Engineer: The target is a phospholipid/glycerol acyltransferase domain-containing protein from Bacteroidota, possibly just one domain of it: MKRAISSFILRLFGWTVVVDVPDYPKCVICVAPHTSNWDFFIGKLAYLSIGRYAGFMMKKEWFFPPLGSLLKSMGGVPVSRDRHTDMVSQLVEIFKSRKRFSIAITPEATRKANADWKKGFYYIARDAEVPIVLAYIDYKDKEVGIKKVFMPTGDVEKDMRMIKSYYKSFHARRPENFVTGL

The starting design is a minibinder of 69 residues: DEAGREFNKQADEMVKEVLDKLEEVKQKFKGSKEVAKLVKDAVAIIKEIELEITFQIMFEVEKAREAAN

Backbone model:
């Protein structure tokens, strides 16, 4: 079973998974810090270990047979990159069309230091009227989890500051590449 | 493209480290069918995650090129 095996792998590397958030049928999962490939590895294993779904965005051009079916089974969500403003609308329409849907997004958008976090995840959650689950990875304590939920208030600048403040104390794998701009 | 190759190289090194650790477990408990199956299933999960990381790296590289324009 993927849950048990994923938990085994995490324990083999000394990681603890913390879950203190309900399994919402629909949510946006904000993931930070993001400074290494290990972030994807640890985060994916953690979600598999608790049996929860987390989709991820991919270019729709990748979803041709037979690759498309494999990618969807892994949680891949096809998005068109024709227009920047269409990505938020595409994800909101998916949220509206499904009874259960979750999407994981790294607002830093890069593994390098970037204090100018992308707001797409926020606008998706606001427009789809779903909570934002604040997933974290801490390399000092070797802890990965979901402890906090954030509901968009509509004041995007204030909300982004609160989200960044929550993440400020977590220890990235490459700390020099994790900045919030606070 | 060079940034993509560097990220892929880092991903390959990470996956190798994980697979090496799993091989150590297999060797420590050789003769156990339960451990052999556990390691085999774990390797399958690691390979699936490796594929996902490859696509995420490609997605990030493409976003970096768009930002440069």
């Amino acid at each position: 079973m993927k849950r048990a095996i994923s938990s085994f792998i995490l324990r083999l590397f000394g990681w603890t998974v913390v879950v203190d958030v309900p399994d919402y049928p629909k949510c946006v999962i904000c993931v930070a810090p993001h400074t290494s490939n290990w972030d994807f590895f640890i985060g994916k294993l953690a979600y598999l270990s608790i049996g929860r779904y987390a989709g991820f965005m991919m270019k729709k051009e990748w979803f041709f047979p037979p690759l498309g079916s494999l990618l969807k089974s892994m949680g891949g969500v096809p998005v068109s990159r024709d227009r920047h403003t269409d990505m938020v609308s595409q994800l909101v329409e998916i949220f509206k069309s499904r009874k259960r849907f979750s999407i994981a997004i790294t607002p830093e958008a890069t593994r390098k230091a970037n204090a100018d976090w992308k707001k797409g995840f926020y606008y998706i959650a606001r427009d789809a009227e779903v909570p934002i689950v604040l997933a974290y990875i801490d390399y000092k304590d070797k802890e990965v989890g979901i402890k906090k939920v954030f509901m968009p208030t509509g004041d995007v600048e204030k909300d982004m500051r609160m989200i960044k403040s929550y993440y400020k104390s977590f220890h990235a794998r490459r700390p020099e590449n994790f900045v919030t701009g606070l | 493209d060079e940034a993509g190759r560097e990220f892929n190289k880092q991903a390959d090194e990470m996956v190798k480290e994980v697979l090496d650790k799993l091989e150590e477990v297999k060797q420590k408990f050789k003769g156990s069918k339960e451990v052999a199956k556990l390691v085999k299933d774990a390797v399958a999960i690691i390979k699936e995650i490796e594929l996902e990381i490859t696509f995420q790296i490609m997605f990030e590289v493409e976003k970096a090129r768009e930002a440069a324009n």

How does it sit?

Analyst: Its two helices lie against a largely hydrophobic surface. Helix 1 covers the target's L12, F13, W38 and F41. Helix 2 runs from the target's I5 and F8, past F40 and K44, to W62 and the loop residues R81 and R111. All structures and binding effects here are computed, not measured.

Engineer: Binder E66, near the end of helix 2, forms a salt bridge with target R81. What does E66->V do?

Analyst: The mutant ranks level with the starting design, which remains the parent, meaning the best design so far. Valine makes no lasting contact with the target, so the salt bridge seems to contribute little.

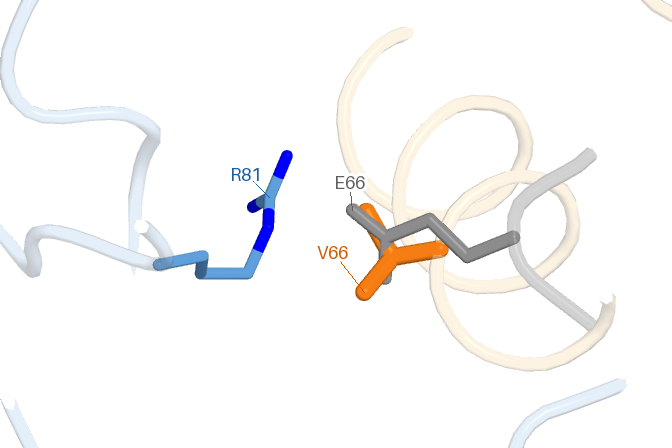
E66->V beside target R81, with the old side chain in gray, the new one in orange and target residues in blue. Each close-up shows one of several predicted models, with close polar atoms joined by dashes; the description keeps to bonds found in a majority of the models.

Engineer: And E66->Q, putting a neutral polar group opposite the same arginine?

Analyst: Again the prediction is about the same, and the parent stays. Glutamine also lets go of target R81, which supports the idea that this pairing is dispensable.

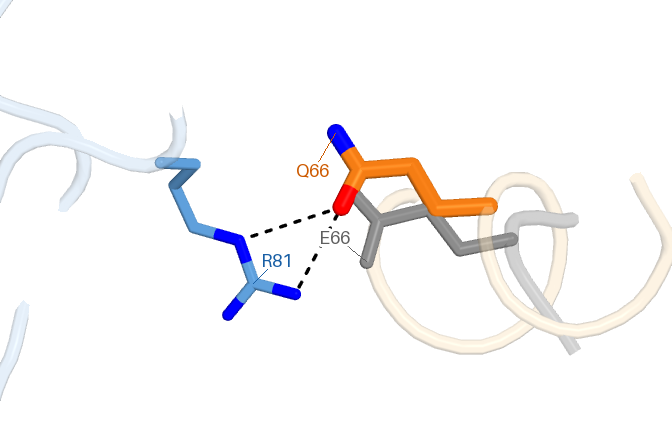
E66->Q beside target R81.

Engineer: Binder V25 touches target L12, and binder L51 meets target L70 and M74. Binder E60 rests on the target's F40, hydrogen bonds to its H34 and pairs with its R111. What about V25->E/L51->D/E60->R?

Analyst: It is predicted to bind worse and is dropped. No reliable placement emerges, so its contacts are unknown. Acids at two hydrophobic contacts could be costly, as could an arginine facing target R111, but these effects cannot be separated.

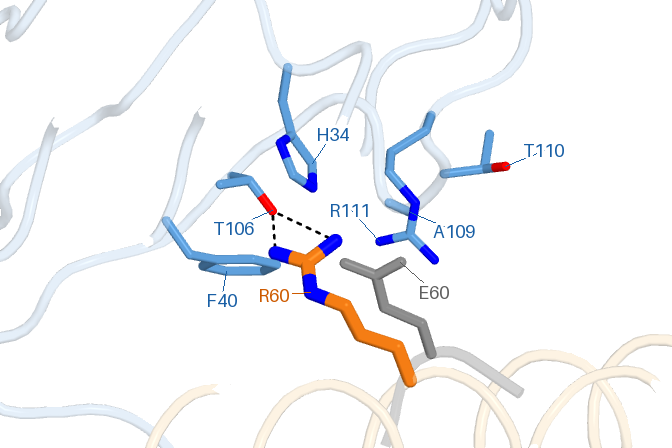
E60->R among target H34, F40, T110 and R111.

Engineer: A11 on binder helix 1 only grazes target N37. How does A11->H fare?

Analyst: It comes out ahead in the prediction and becomes the parent. Histidine is just as marginal against target N37. Elsewhere, binder I57 gains target F40 while binder F55 loses target L67. The contacts offer no clear explanation.

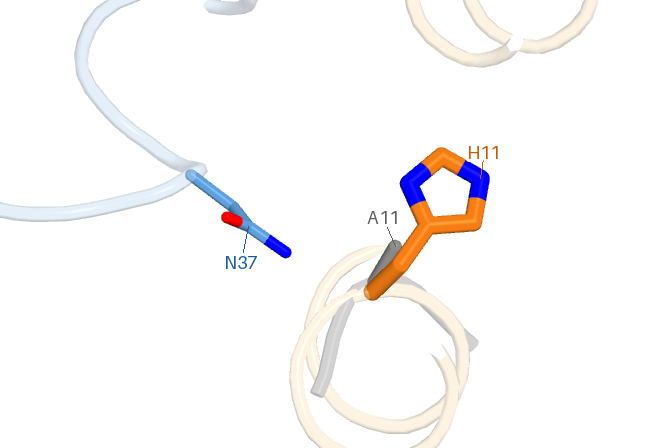
A11->H near target N37.

Engineer: On helix 2, F55 lies against the target's M58, W62 and L71, and Q56 against its F40 and F56. What happens with F55->D/Q56->V?

Analyst: The mutant ranks far lower and is discarded. Its bound arrangement is too uncertain to read. Aspartate probably suits that oily patch poorly, and valine lacks glutamine's reach and hydrogen bonding, though either change could dominate.

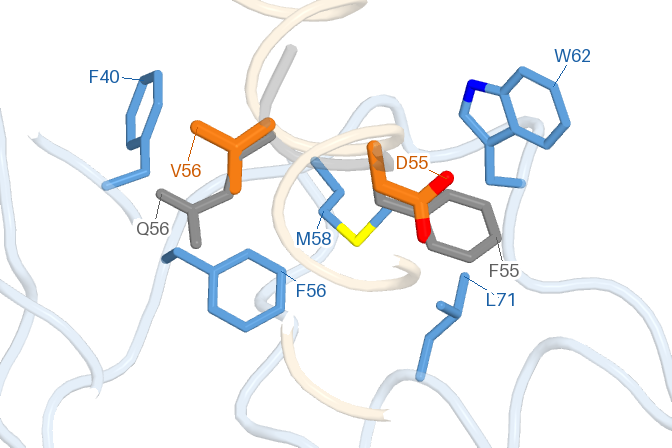
F55->D/Q56->V with target F40, F56, M58, W62 and L71.

Engineer: Binder F7 brushes target N37, while binder I45 sits on target K2 and I5. What of F7->L/I45->L?

Analyst: It ties with the parent in the prediction and is not adopted. Binder L7 makes a backbone hydrogen bond with target N37 and touches target R111, and binder L45 adds target S6. Extra contacts alone evidently need not lift a design.

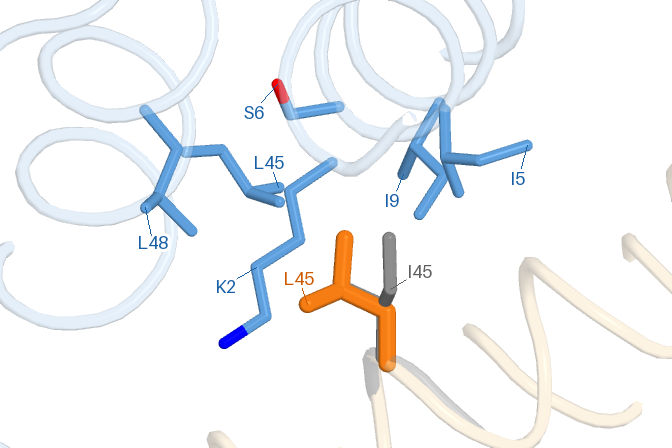
I45->L with target K2, I5, S6, I9, L45 and L48.

Engineer: Binder Q10 rests against target N37, and binder I45 is still on target K2 and I5. How about Q10->E/I45->L?

Analyst: This pair is predicted to bind better, and both changes carry forward. Binder E10 hydrogen bonds to target S36 and the backbone of target N37, while binder L45 again adds target S6. A carboxylate should suit the start of a target helix, where backbone NH groups are exposed. That makes glutamate a plausible cause, although neither change appears alone.

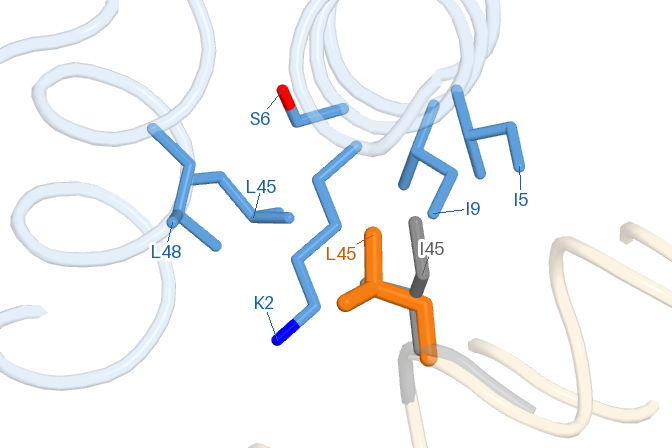
I45->L, the helix 2 change of this pair, with target K2, I5, S6 and I9.

Engineer: On binder helix 1, A3 has no stable contact, F7 skims target N37 and R111, and H11 skims target N37. What does A3->Y/F7->L/H11->L give?

Analyst: It ranks far higher and is the new parent. Binder Y3 reaches a target loop, hydrogen bonding to T110 and the R111 backbone and leaning on K112. Binder L7 makes a backbone hydrogen bond with target N37 and meets target R111, while binder L11 remains peripheral. Tyrosine may anchor this end of the helix, but the credit belongs to the changes together.

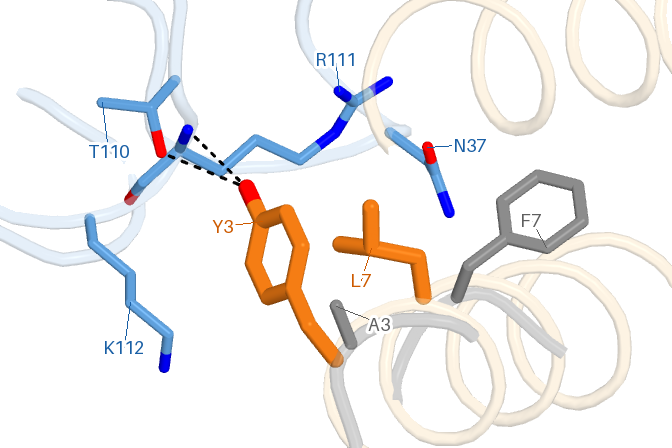
A3->Y/F7->L with target N37, T110, R111 and K112.

Engineer: D41 on binder helix 2 touches target I5. What about D41->S?

Analyst: Predicted binding is essentially unchanged, so the parent stands. Serine keeps the contact with target I5, which presumably has no use for a charge.

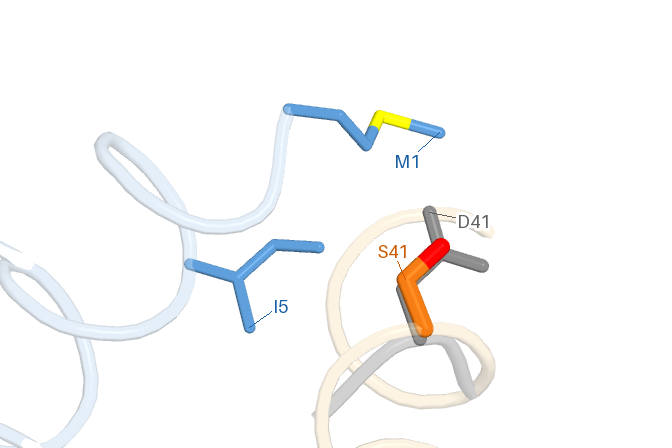
D41->S near target M1 and I5.

Engineer: Binder F59 spreads across the target's M57, M58, K59, W62 and R81. How does F59->D do?

Analyst: It ranks about the same, and phenylalanine stays. Aspartate trades that packing for a salt bridge to target R81. Binder E66 loses its own bridge there, binder K63 sits close to the like-charged arginine, and binder E60 gains a hydrogen bond to target T110. The gains and losses may cancel.

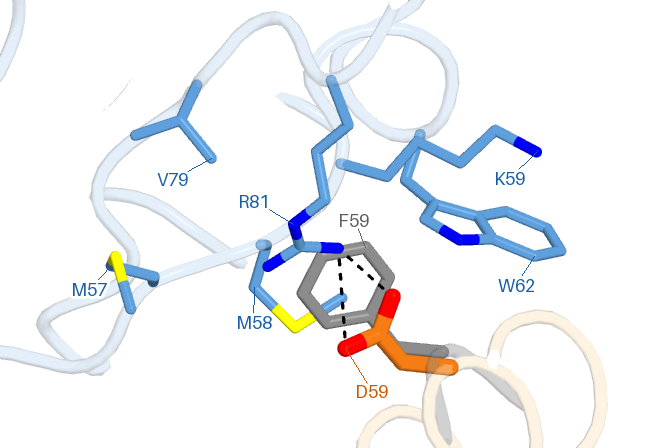
F59->D with target M57, M58, K59, W62, V79 and R81.

Engineer: Its neighbor, binder M58, leans on target W62. And M58->K?

Analyst: The prediction is a draw, leaving the parent in place. Lysine still lies against target W62, its long carbon chain probably standing in for methionine.

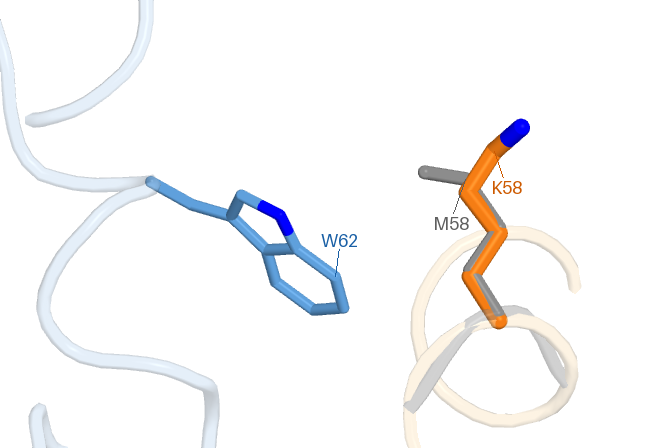
M58->K beside target W62.

Engineer: Binder Y3 holds the target's T110 to K112 loop, binder K21 touches target L12 and F13, and binder E66 pairs with target R81. What about Y3->F/K21->R/E66->Y?

Analyst: It comes out behind in the prediction and is set aside. Binder F3 loses the loop, and binder Y66 hardly reaches target R81. Binder R21 keeps its packing and adds a hydrogen bond to the backbone of target L12. Since position 66 tolerates other changes, the missing hydroxyl at position 3 is a reasonable suspect, though it is not isolated.

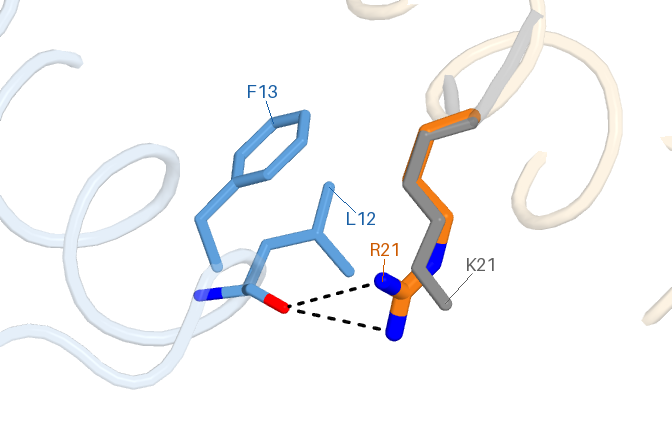
K21->R against target L12 and F13.

Engineer: Back to binder F59, on the target's M57 to K59 strand, W62 and R81. What does F59->L do?

Analyst: It ranks alongside the parent, which is retained. Leucine touches only target K59, and binder E60 again picks up target T110. With aspartate also tolerated, the ring appears unnecessary despite its broad footprint.

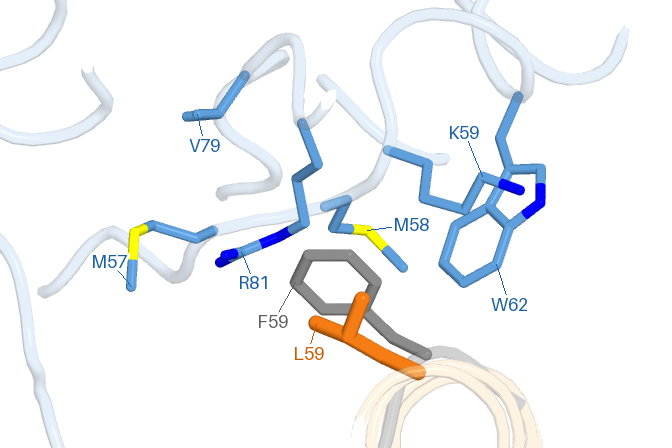
F59->L with target M57, M58, K59, W62, V79 and R81.

Engineer: L22 on binder helix 1 contacts target F8. How does L22->R fare?

Analyst: The mutant is predicted to bind far worse, so leucine stays. Arginine finds no stable partner on the target. Binder A42 also loses target F8, and the distant binder E10 loses its hydrogen bond to target S36. A long, charged side chain may disturb how the helices pack together and settle on this hydrophobic surface.

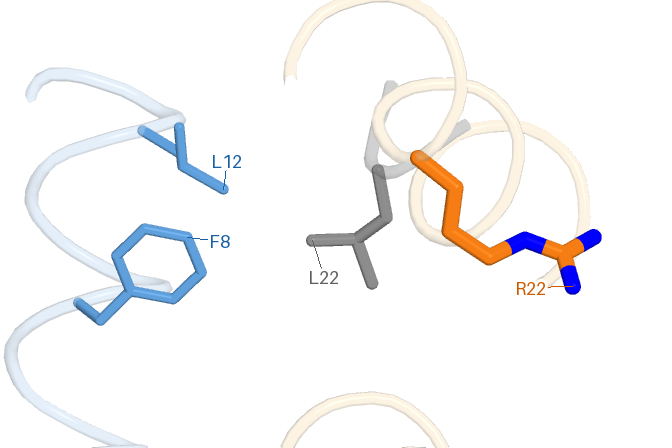
L22->R near target F8 and L12.

Engineer: Binder E10 hydrogen bonds to target S36 and N37 and pairs with target R174. Binder M14 lies on target N37, W38 and F41, and binder K63 on target R81. What about E10->S/M14->R/K63->R?

Analyst: It comes out far behind in the prediction, and nothing is kept. Binder S10 scarcely reaches target S36, binder R14 retains only target W38, and binder R63 touches target W117 and the like-charged R81. Binder Y3 loses its loop as well. Lost hydrogen bonds, a charge on an aromatic patch and repulsion could all contribute.

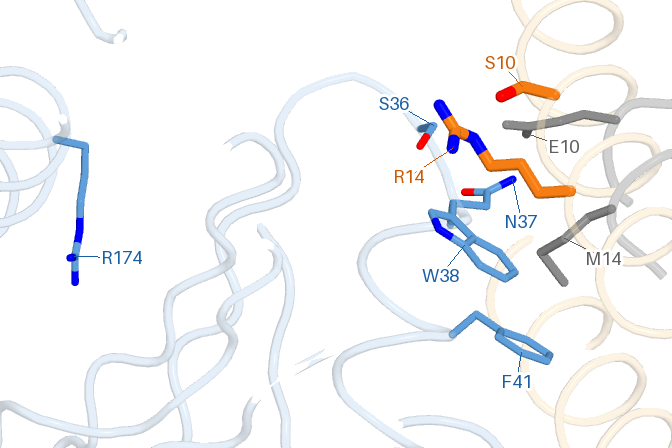
E10->S/M14->R with target S36, N37, W38, F41 and R174.

Engineer: A42 on binder helix 2 sits against target F8 and I9. What happens with A42->S?

Analyst: Its rank hardly moves, and alanine remains. Serine keeps target I9 but loses target F8. It is probably small enough to fit despite its polarity.

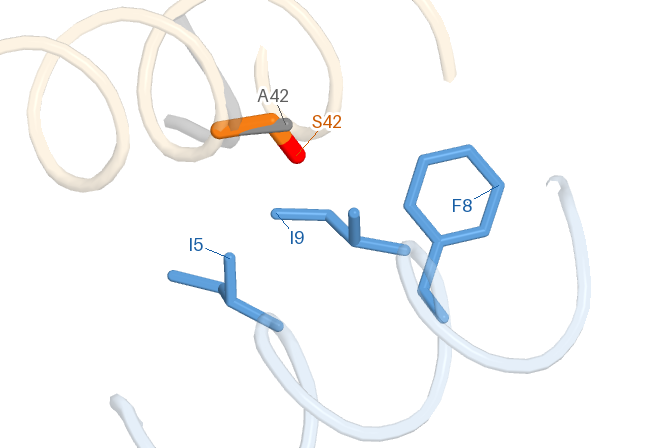
A42->S with target I5, F8 and I9.

Engineer: One turn along, binder I46 touches target I9 and F41. And I46->T?

Analyst: That mutant ranks higher and takes over as parent. Threonine keeps target F41 and gives up target I9, while the binder's L45 gains contact with the target's own L45. A smaller side chain might let the helix settle differently, but the contacts do not establish why it helps.

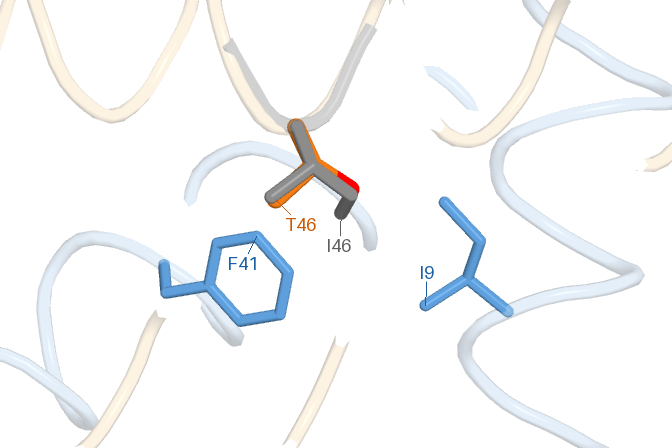
I46->T with target I9 and F41.

Engineer: V18 on binder helix 1 nestles among target F13, W38 and F41. What does V18->Y do?

Analyst: It ranks far lower, so valine is kept. Tyrosine touches the same residues plus target I9, while binder E10 loses its hydrogen bond to target S36. The ring is probably too bulky for this site and shifts the helix.

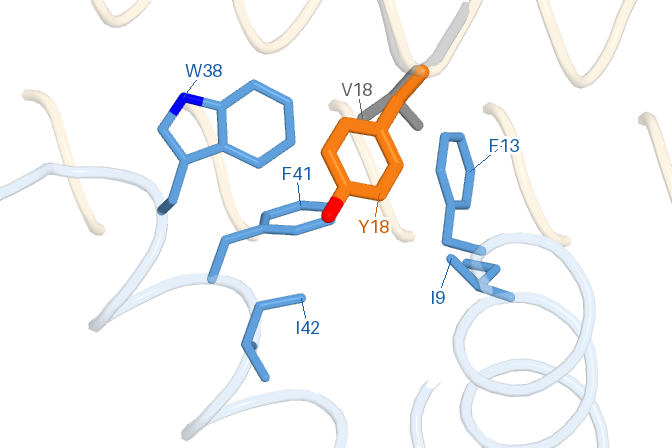
V18->Y among target I9, F13, W38, F41 and I42.

Engineer: Which design is best overall?

Analyst: It carries A3->Y/F7->L/Q10->E/A11->L/I45->L/I46->T relative to the start. It is predicted to bind far better than that design, with a confidently modelled interface.

Its sequence is: DEYGRELNKELDEMVKEVLDKLEEVKQKFKGSKEVAKLVKDAVALTKEIELEITFQIMFEVEKAREAAN

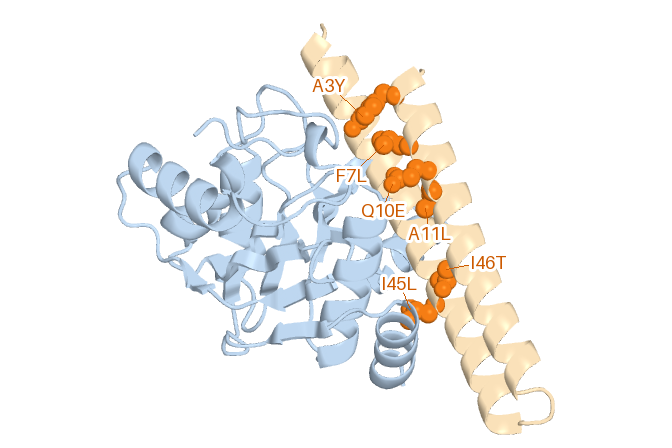
The whole final complex, with the target in pale blue, the binder in pale orange and side chains that differ from the start as orange spheres.

Engineer: What does this target want from a binder?

Analyst: The predictions favor a closely fitted hydrophobic center with polar anchors beside it. On binder helix 1, that means a compact V18 in the target's F13, W38 and F41 cluster, and a nonpolar L22 by target F8. Combined changes also point to binder M14 on that cluster, E10 at target S36 and N37, and Y3 at the target's T110 to K112 loop, accompanied by leucines at binder positions 7 and 11.

On binder helix 2, they prefer threonine to isoleucine at 46, next to leucine at 45. Again from combined changes only, they favor keeping hydrophobic L51 and F55, the hydrogen bonding Q56, and an acidic E60 facing target R111. Binder positions 41, 42, 58, 59 and 66 accept the substitutions tried, so a visible contact is not always an important one. The things to avoid, by these predictions, are a bulky ring at 18, a charge at 22 or on the central hydrophobic face, and removal of the hydrogen bonding groups at 3 and 10.